One valine of dihydropteroate synthase, a bacterial enzyme of folate synthesis, sits on a strand whose backbone is free to pair with another protein. A 63-residue minibinder lays its second strand alongside it and rests its first helix on the surface next door. All structures here are computed, and every verdict on binding comes from a prediction rather than a measurement.

Target: MDLGVDIVNDVRALQRPGALAALAAHPRAGVCLMHMRGEPGSMQSLTGYSDVLAEVAGFLGQRLAEVTAAGIALERIVLDPGVGFAKTPEQNWALLQRQRELLALGRPLLLGWSRKSTLGLLTGRPVDQRLAASVAAALACVQSGAQIVRVHDVAETVDALRVWQAAGLLAAPV

Starting binder: MASKKITSKYPEDALEIALDFLAEGIPPILVFEEKEDDDGKKFKGEIIFADPDSYERFRRKRR

Predicted complex (target, then binder):
Amino acid sequence: MDLGVDIVNDVRALQRPGALAALAAHPRAGVCLMHMRGEPGSMQSLTGYSDVLAEVAGFLGQRLAEVTAAGIALERIVLDPGVGFAKTPEQNWALLQRQRELLALGRPLLLGWSRKSTLGLLTGRPVDQRLAASVAAALACVQSGAQIVRVHDVAETVDALRVWQAAGLLAAPV
Amino acid sequence: MASKKITSKYPEDALEIALDFLAEGIPPILVFEEKEDDDGKKFKGEIIFADPDSYERFRRKRR
């Protein structure tokens, strides 16, 4: 795997020399664990059912246990179901529809739907015309318990969330 | 509406700040992007709060 990984996929960071020491040197730094299948496209659709949520929850739960056993404080960890990483559009929607079930893992959720092809398939819009869908997806994620959303349009997304808050539509995720 | 804007070169700083608020009992909502321009990668974000009254009490105590 050679995707440029920022703060969201750090399973491999714990296995690299010096990664644990670097995190220990910054005791309050956040760590994101993301579900990702490493195999490109060999099994296009395993089910299309709730199996994707069970697989994601099981993977993240095991990684959470492994990372904390390696000495990373539980309070520094957030979880990302990895929407769009080796998943069908139907599986992405299932992850959103059942997103609150992932809160049982006991850590904040990070979601990134912005501009993804799943939204393009739904709306028929090319990537540079997905602002409205991207903002709507971020709202849906927050209403479904996400505390962190990765976007491409921070100001527009924050404006939408402020409207939701003023309308009484934001509740604490836990 | 209370919010806190964040600019940093390191995305883990945004998680650190959000998790600090959570540890203080102030549930955050972090909205962020990672962007690359001529000067390299940049992280921009904003934290808003599901319970803005808790944030305002926290802010007044620190001032």

That valine is the target's Val149. Each mutant below carries substitutions in the binder and is compared with the parent sequence, the best design up to that point.

## Mutant 1: positions 16, 31 and 34

Glu16Met, Val31Met and Glu34Gln together give a much looser predicted hold. Met16, on the first helix, still touches the target's Arg28 but cannot form a salt bridge. Met31, on the second strand, reaches the target's Leu161 while giving up Val151 and Val154. Gln34 trades a like-charge approach to the target's Asp6 for a hydrogen bond to Arg150. The losses apparently outweigh the gains, though no single substitution can be blamed. The parent stays.

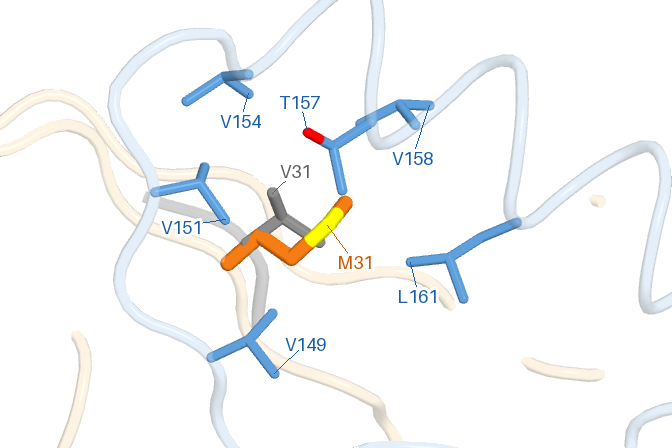
Val31Met beside the target's Val149, Val151, Val154 and Leu161, with the old side chain gray, the new one orange and target residues blue. These views use one predicted model apiece and draw its polar contacts as dashes; a bond that most other predictions lack is treated as absent in the text.

## Mutant 2: position 20

With Asp20Glu, the binder is predicted to bind less strongly. Asp20, on the first helix, forms a salt bridge with the target's Arg28, whereas Glu20 finds no lasting partner. The charge is unchanged, so the extra methylene probably misplaces the carboxylate. Asp20 is retained.

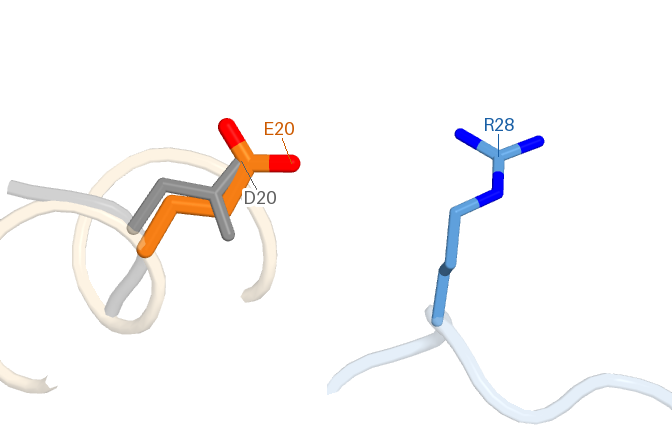
Asp20Glu and the target's Arg28.

## Mutant 3: position 11

Pro11Phe makes the binder a tighter partner in the model. Pro11, at the start of the first helix, lies against the target's Asp6; Phe11 instead packs on Leu110. An aromatic ring against a leucine plausibly buries more nonpolar surface than a proline against an acid. This mutant becomes the parent sequence.

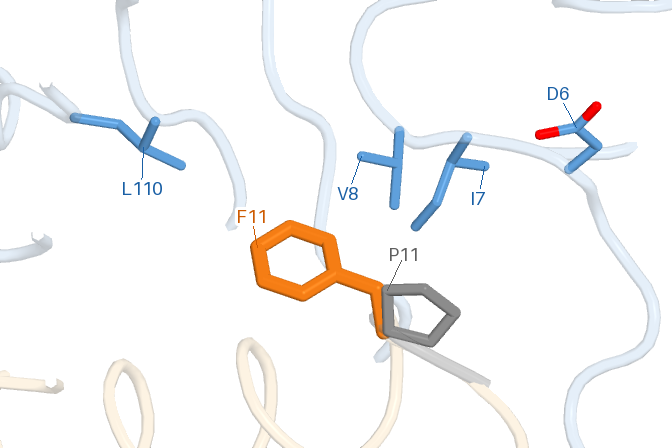
Pro11Phe with the target's Asp6, Ile7, Val8 and Leu110.

## Mutant 4: positions 15, 16 and 33

Leu15Ala, Glu16Asn and Glu33Leu are jointly very unfavorable for predicted binding. Ala15 is too short to reach the target's Gly30, Val31 and Val78, which Leu15 covers. Asn16 replaces the salt bridge to the target's Arg28 with a hydrogen bond to its backbone, and the binder's Asp20 loses its bridges to Arg28 and Arg76. Leu33 keeps the old contacts with the target's His152 and Val154. The damage seems to center on the helix, and the parent stands.

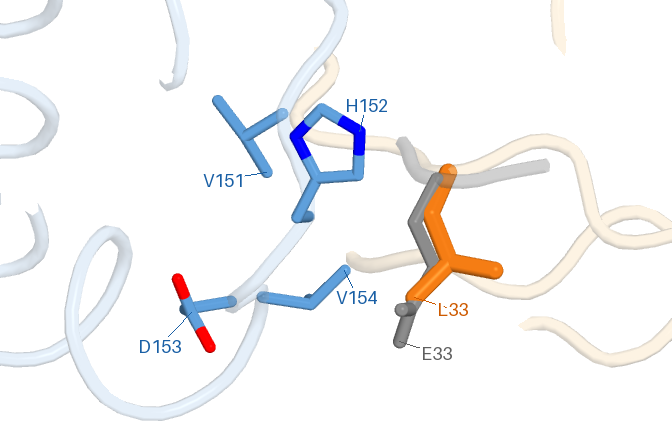
Glu33Leu beside the target's Val151, His152, Asp153 and Val154.

## Mutant 5: position 27

Pro27His leaves modelled engagement comparable to the parent's. This loop proline only grazes the target's Gln147 and Pro173, and the histidine settles against Ala172. A contact at the rim evidently adds little, and the substitution is not kept.

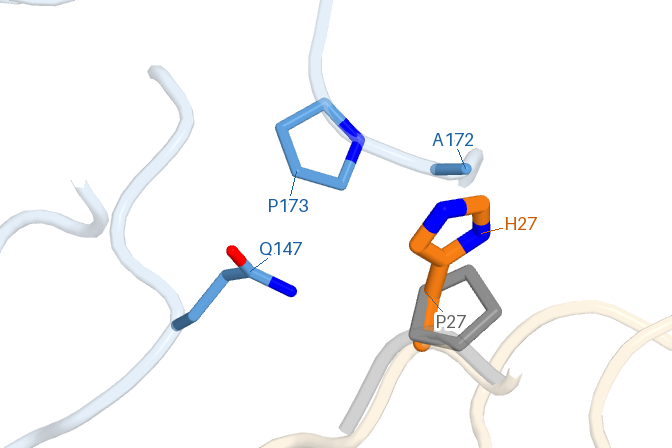
Pro27His near the target's Gln147, Ala172 and Pro173.

## Mutant 6: positions 15, 20 and 28

The combination of Leu15Met, Asp20Glu and Pro28Gln greatly loosens the predicted hold. Met15 exchanges the target's Val31 for Ile148. Glu20 again lacks a partner, forfeiting salt bridges to the target's Arg28 and Arg76. Gln28, on the second strand, loses the proline's backbone hydrogen bond to the target's Gln147. Asp20Glu, harmful alone, probably contributes. None is adopted.

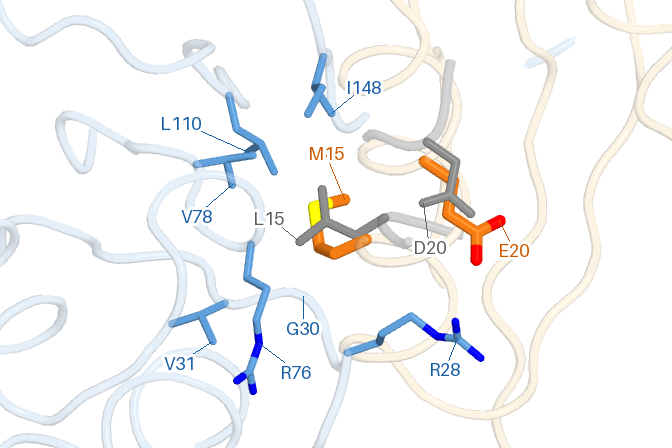
Leu15Met and Asp20Glu with target residues including Arg28, Arg76, Val78 and Ile148.

## Mutant 7: positions 30, 34 and 45

Given Leu30Ser, Glu34Asp and Gly45Ser, the binder is expected to bind far less strongly. Ser30 preserves the backbone pairing with the target's Gln147 and Val149 and still touches Ile148. Asp34 keeps the salt bridge that Glu34 now makes with the target's Arg150, and Ser45, on the third strand, loses only a glancing contact with Val154. Yet the binder shifts, and its Phe32 leaves the target's Leu110 and Val149. Lost bulk at position 30 may unsettle this packing, but that is not tested alone. The parent stays.

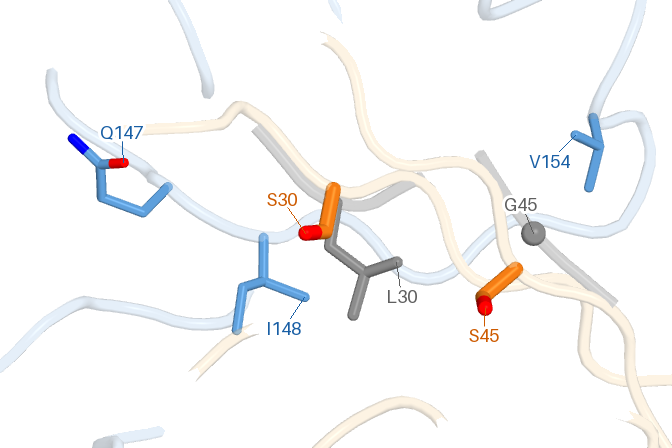
Leu30Ser and Gly45Ser with the target's Gln147, Ile148 and Val154.

## Mutant 8: positions 16, 28 and 44

With Glu16Gln, Pro28Asn and Lys44Phe built in, the target is predicted to find an essentially unchanged partner. Gln16 gives up the salt bridge to the target's Arg28, but packs on Ala29 and hydrogen-bonds to the Gly30 backbone. Asn28 keeps the backbone bond to the target's Gln147, and Phe44, like the lysine, hardly reaches Val154. The charge at position 16 thus seems replaceable, at least in this company. The parent is retained.

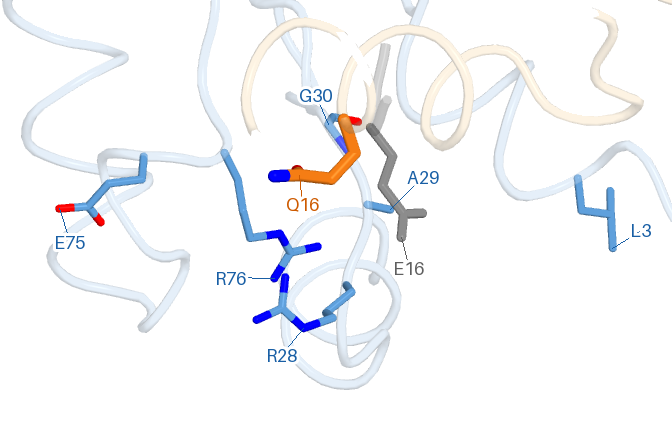
Glu16Gln near the target's Arg28, Ala29, Gly30 and Arg76.

## Mutant 9: positions 12, 28 and 31

Glu12Arg, Pro28Tyr and Val31Trp are together strongly unfavorable for computed binding. Arg12 gains contacts with the target's Val8, Ala29 and Gly30, and Tyr28 trades the bond to Gln147 for Val142, Leu170 and Ala171. Trp31, however, abandons the pocket formed by the target's Val151, Val154, Thr157 and Val158 and lies on Ile148. The binder's Ile29 and Leu30 lose contacts too, suggesting that oversized side chains disturb the strand pairing. All three are discarded.

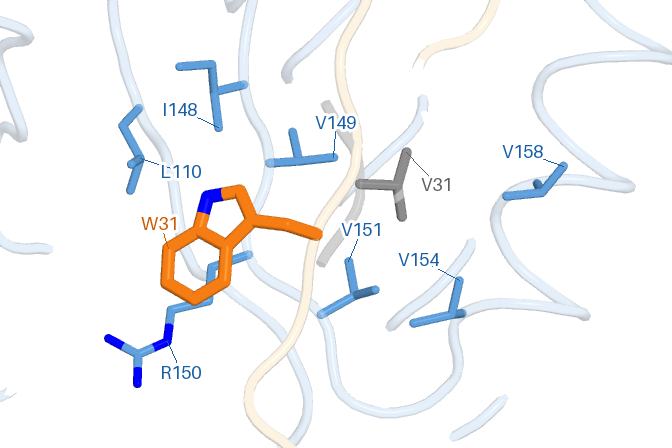
Val31Trp with target residues including Ile148, Val149, Val151, Val154 and Val158.

## Mutant 10: position 31

The effect of Val31Ile on predicted engagement is negligible. Isoleucine keeps all the valine's contacts, from the target's Val149 to Val158, and adds Leu161. The pocket seems to accept a slightly larger β-branched side chain without rewarding it. Valine stays.

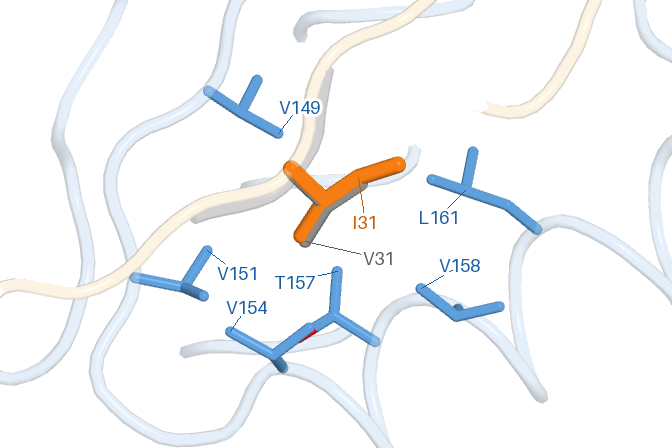
Val31Ile among the target's Val149, Val151, Val154, Thr157, Val158 and Leu161.

## Mutant 11: position 12

Glu12Leu loosens the modelled hold. Glu12, early in the first helix, only brushes the target's N-terminal segment and Gly30, while Leu12 packs on Gly4 and Gly30. These contacts do not explain the decline, though glycines offer a leucine little to bury itself against. The parent stands.

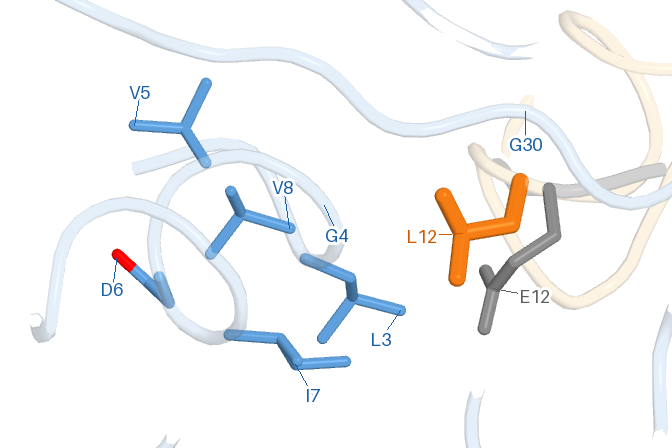
Glu12Leu beside the target's Leu3 to Val8 and Gly30.

## Mutant 12: position 11

Carrying Phe11Asn, the binder is predicted to bind far less strongly. Packing on the target's Leu110 disappears, leaving a faint contact with Val5. Neither proline nor asparagine packs on that leucine, which supports the inference that a large nonpolar side chain is what helps here. Phe11 stays.

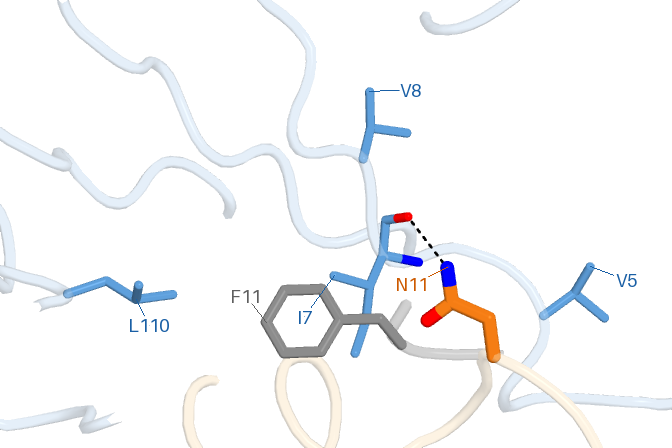
Phe11Asn with the target's Val5, Ile7, Val8 and Leu110.

## Mutant 13: position 29

Ile29Ser makes a much looser partner in the prediction, with no reliable placement on the target. Ile29, on the second strand, packs on the target's Val142. A small polar serine may remove an anchor or weaken the strand, but its contacts cannot be read. It is not adopted.

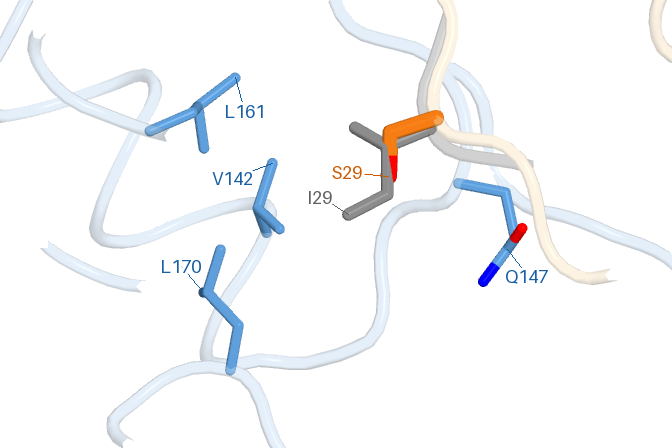
Ile29Ser and the target's Val142, Gln147, Leu161 and Leu170.

## Mutant 14: positions 12, 18 and 30

Glu12Ser, Ala18Phe and Leu30Tyr are collectively favorable for predicted binding. Ser12 packs on the target's Ile7 and forms a backbone hydrogen bond with Gly30. On the same helix, Ala18 has no lasting contact, whereas Phe18 reaches the target's Pro108, Gln147 and Ile148. Tyr30 retains the leucine's strand pairing and packing on Ile148. Filling empty space is a plausible benefit, but credit cannot be divided. All three enter the parent sequence.

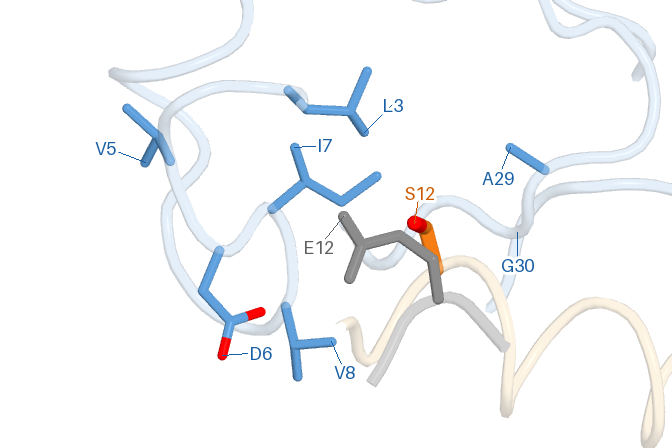
Glu12Ser near the target's Ile7, Val8, Ala29 and Gly30.

## Mutant 15: positions 15, 32 and 33

Leu15Met, Phe32His and Glu33Gln sharply reduce modelled engagement. Met15 again swaps the target's Val31 for Ile148, and Gln33 stays on Val154. His32 keeps the backbone bonds to the target's Val149 and Val151 but loses packing on Leu110, Ile148 and Val149. A smaller, polar ring probably suits this nonpolar patch poorly, although Met15 may share the blame. The parent stays.

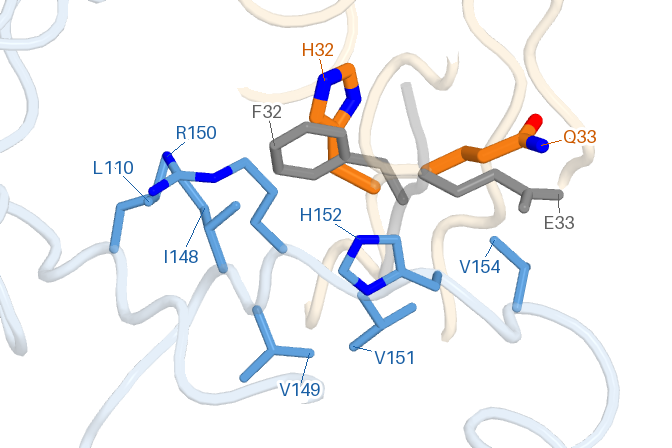
Phe32His and Glu33Gln with target residues including Leu110, Ile148, Val149, Arg150 and Val154.

## Mutant 16: position 1

Met1Gln leaves the predicted hold neither tighter nor looser. Both side chains rest on the target's Arg162, so this terminal contact seems indifferent to the change in polarity. Met1 is retained.

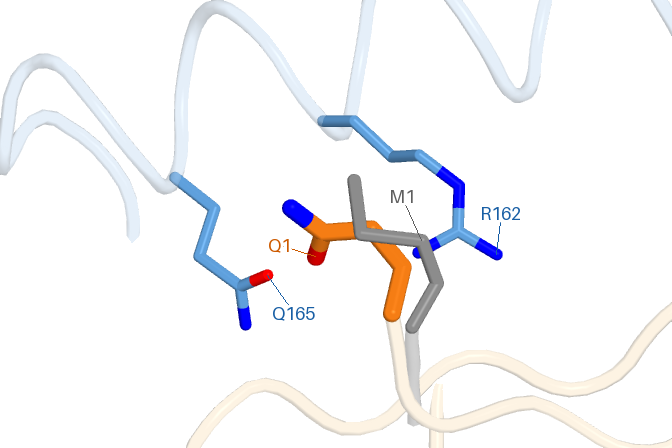
Met1Gln beside the target's Arg162 and Gln165.

## What the target asks of a binder

The best design is mutant 14, carrying Pro11Phe, Glu12Ser, Ala18Phe and Leu30Tyr. Its modelled interface is confident, and it is predicted to bind far better than the starting binder.

Final binder: MASKKITSKYFSDALEIFLDFLAEGIPPIYVFEEKEDDDGKKFKGEIIFADPDSYERFRRKRR

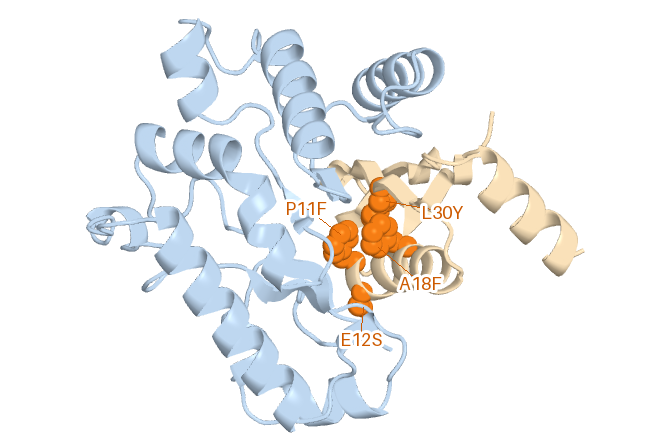
The whole final complex, with the target pale blue, the binder pale orange and side chains that differ from the start as orange spheres.

The predictions favor a strand that pairs with the target's Gln147, Val149 and Val151 and carries nonpolar bulk: Ile29 against Val142, leucine or tyrosine at 30 against Ile148, valine or isoleucine at 31 in the pocket by Val154 and Val158, and Phe32 across Leu110 and Ile148.

On the binder's helix, they favor Phe11 against the target's Leu110, Leu15 over Val78, and a short acid, Asp20, facing Arg28 and Arg76. Ser12 and Phe18 are supported only as a set with Tyr30. Binder positions 1 and 27 tolerate the changes tried.

They disfavor polar replacements at 11 and 29, leucine at 12 and glutamate at 20. Less certainly, since these appear only in combinations, they also argue against methionine or tryptophan at 31, alanine or methionine at 15, serine at 30 and histidine at 32.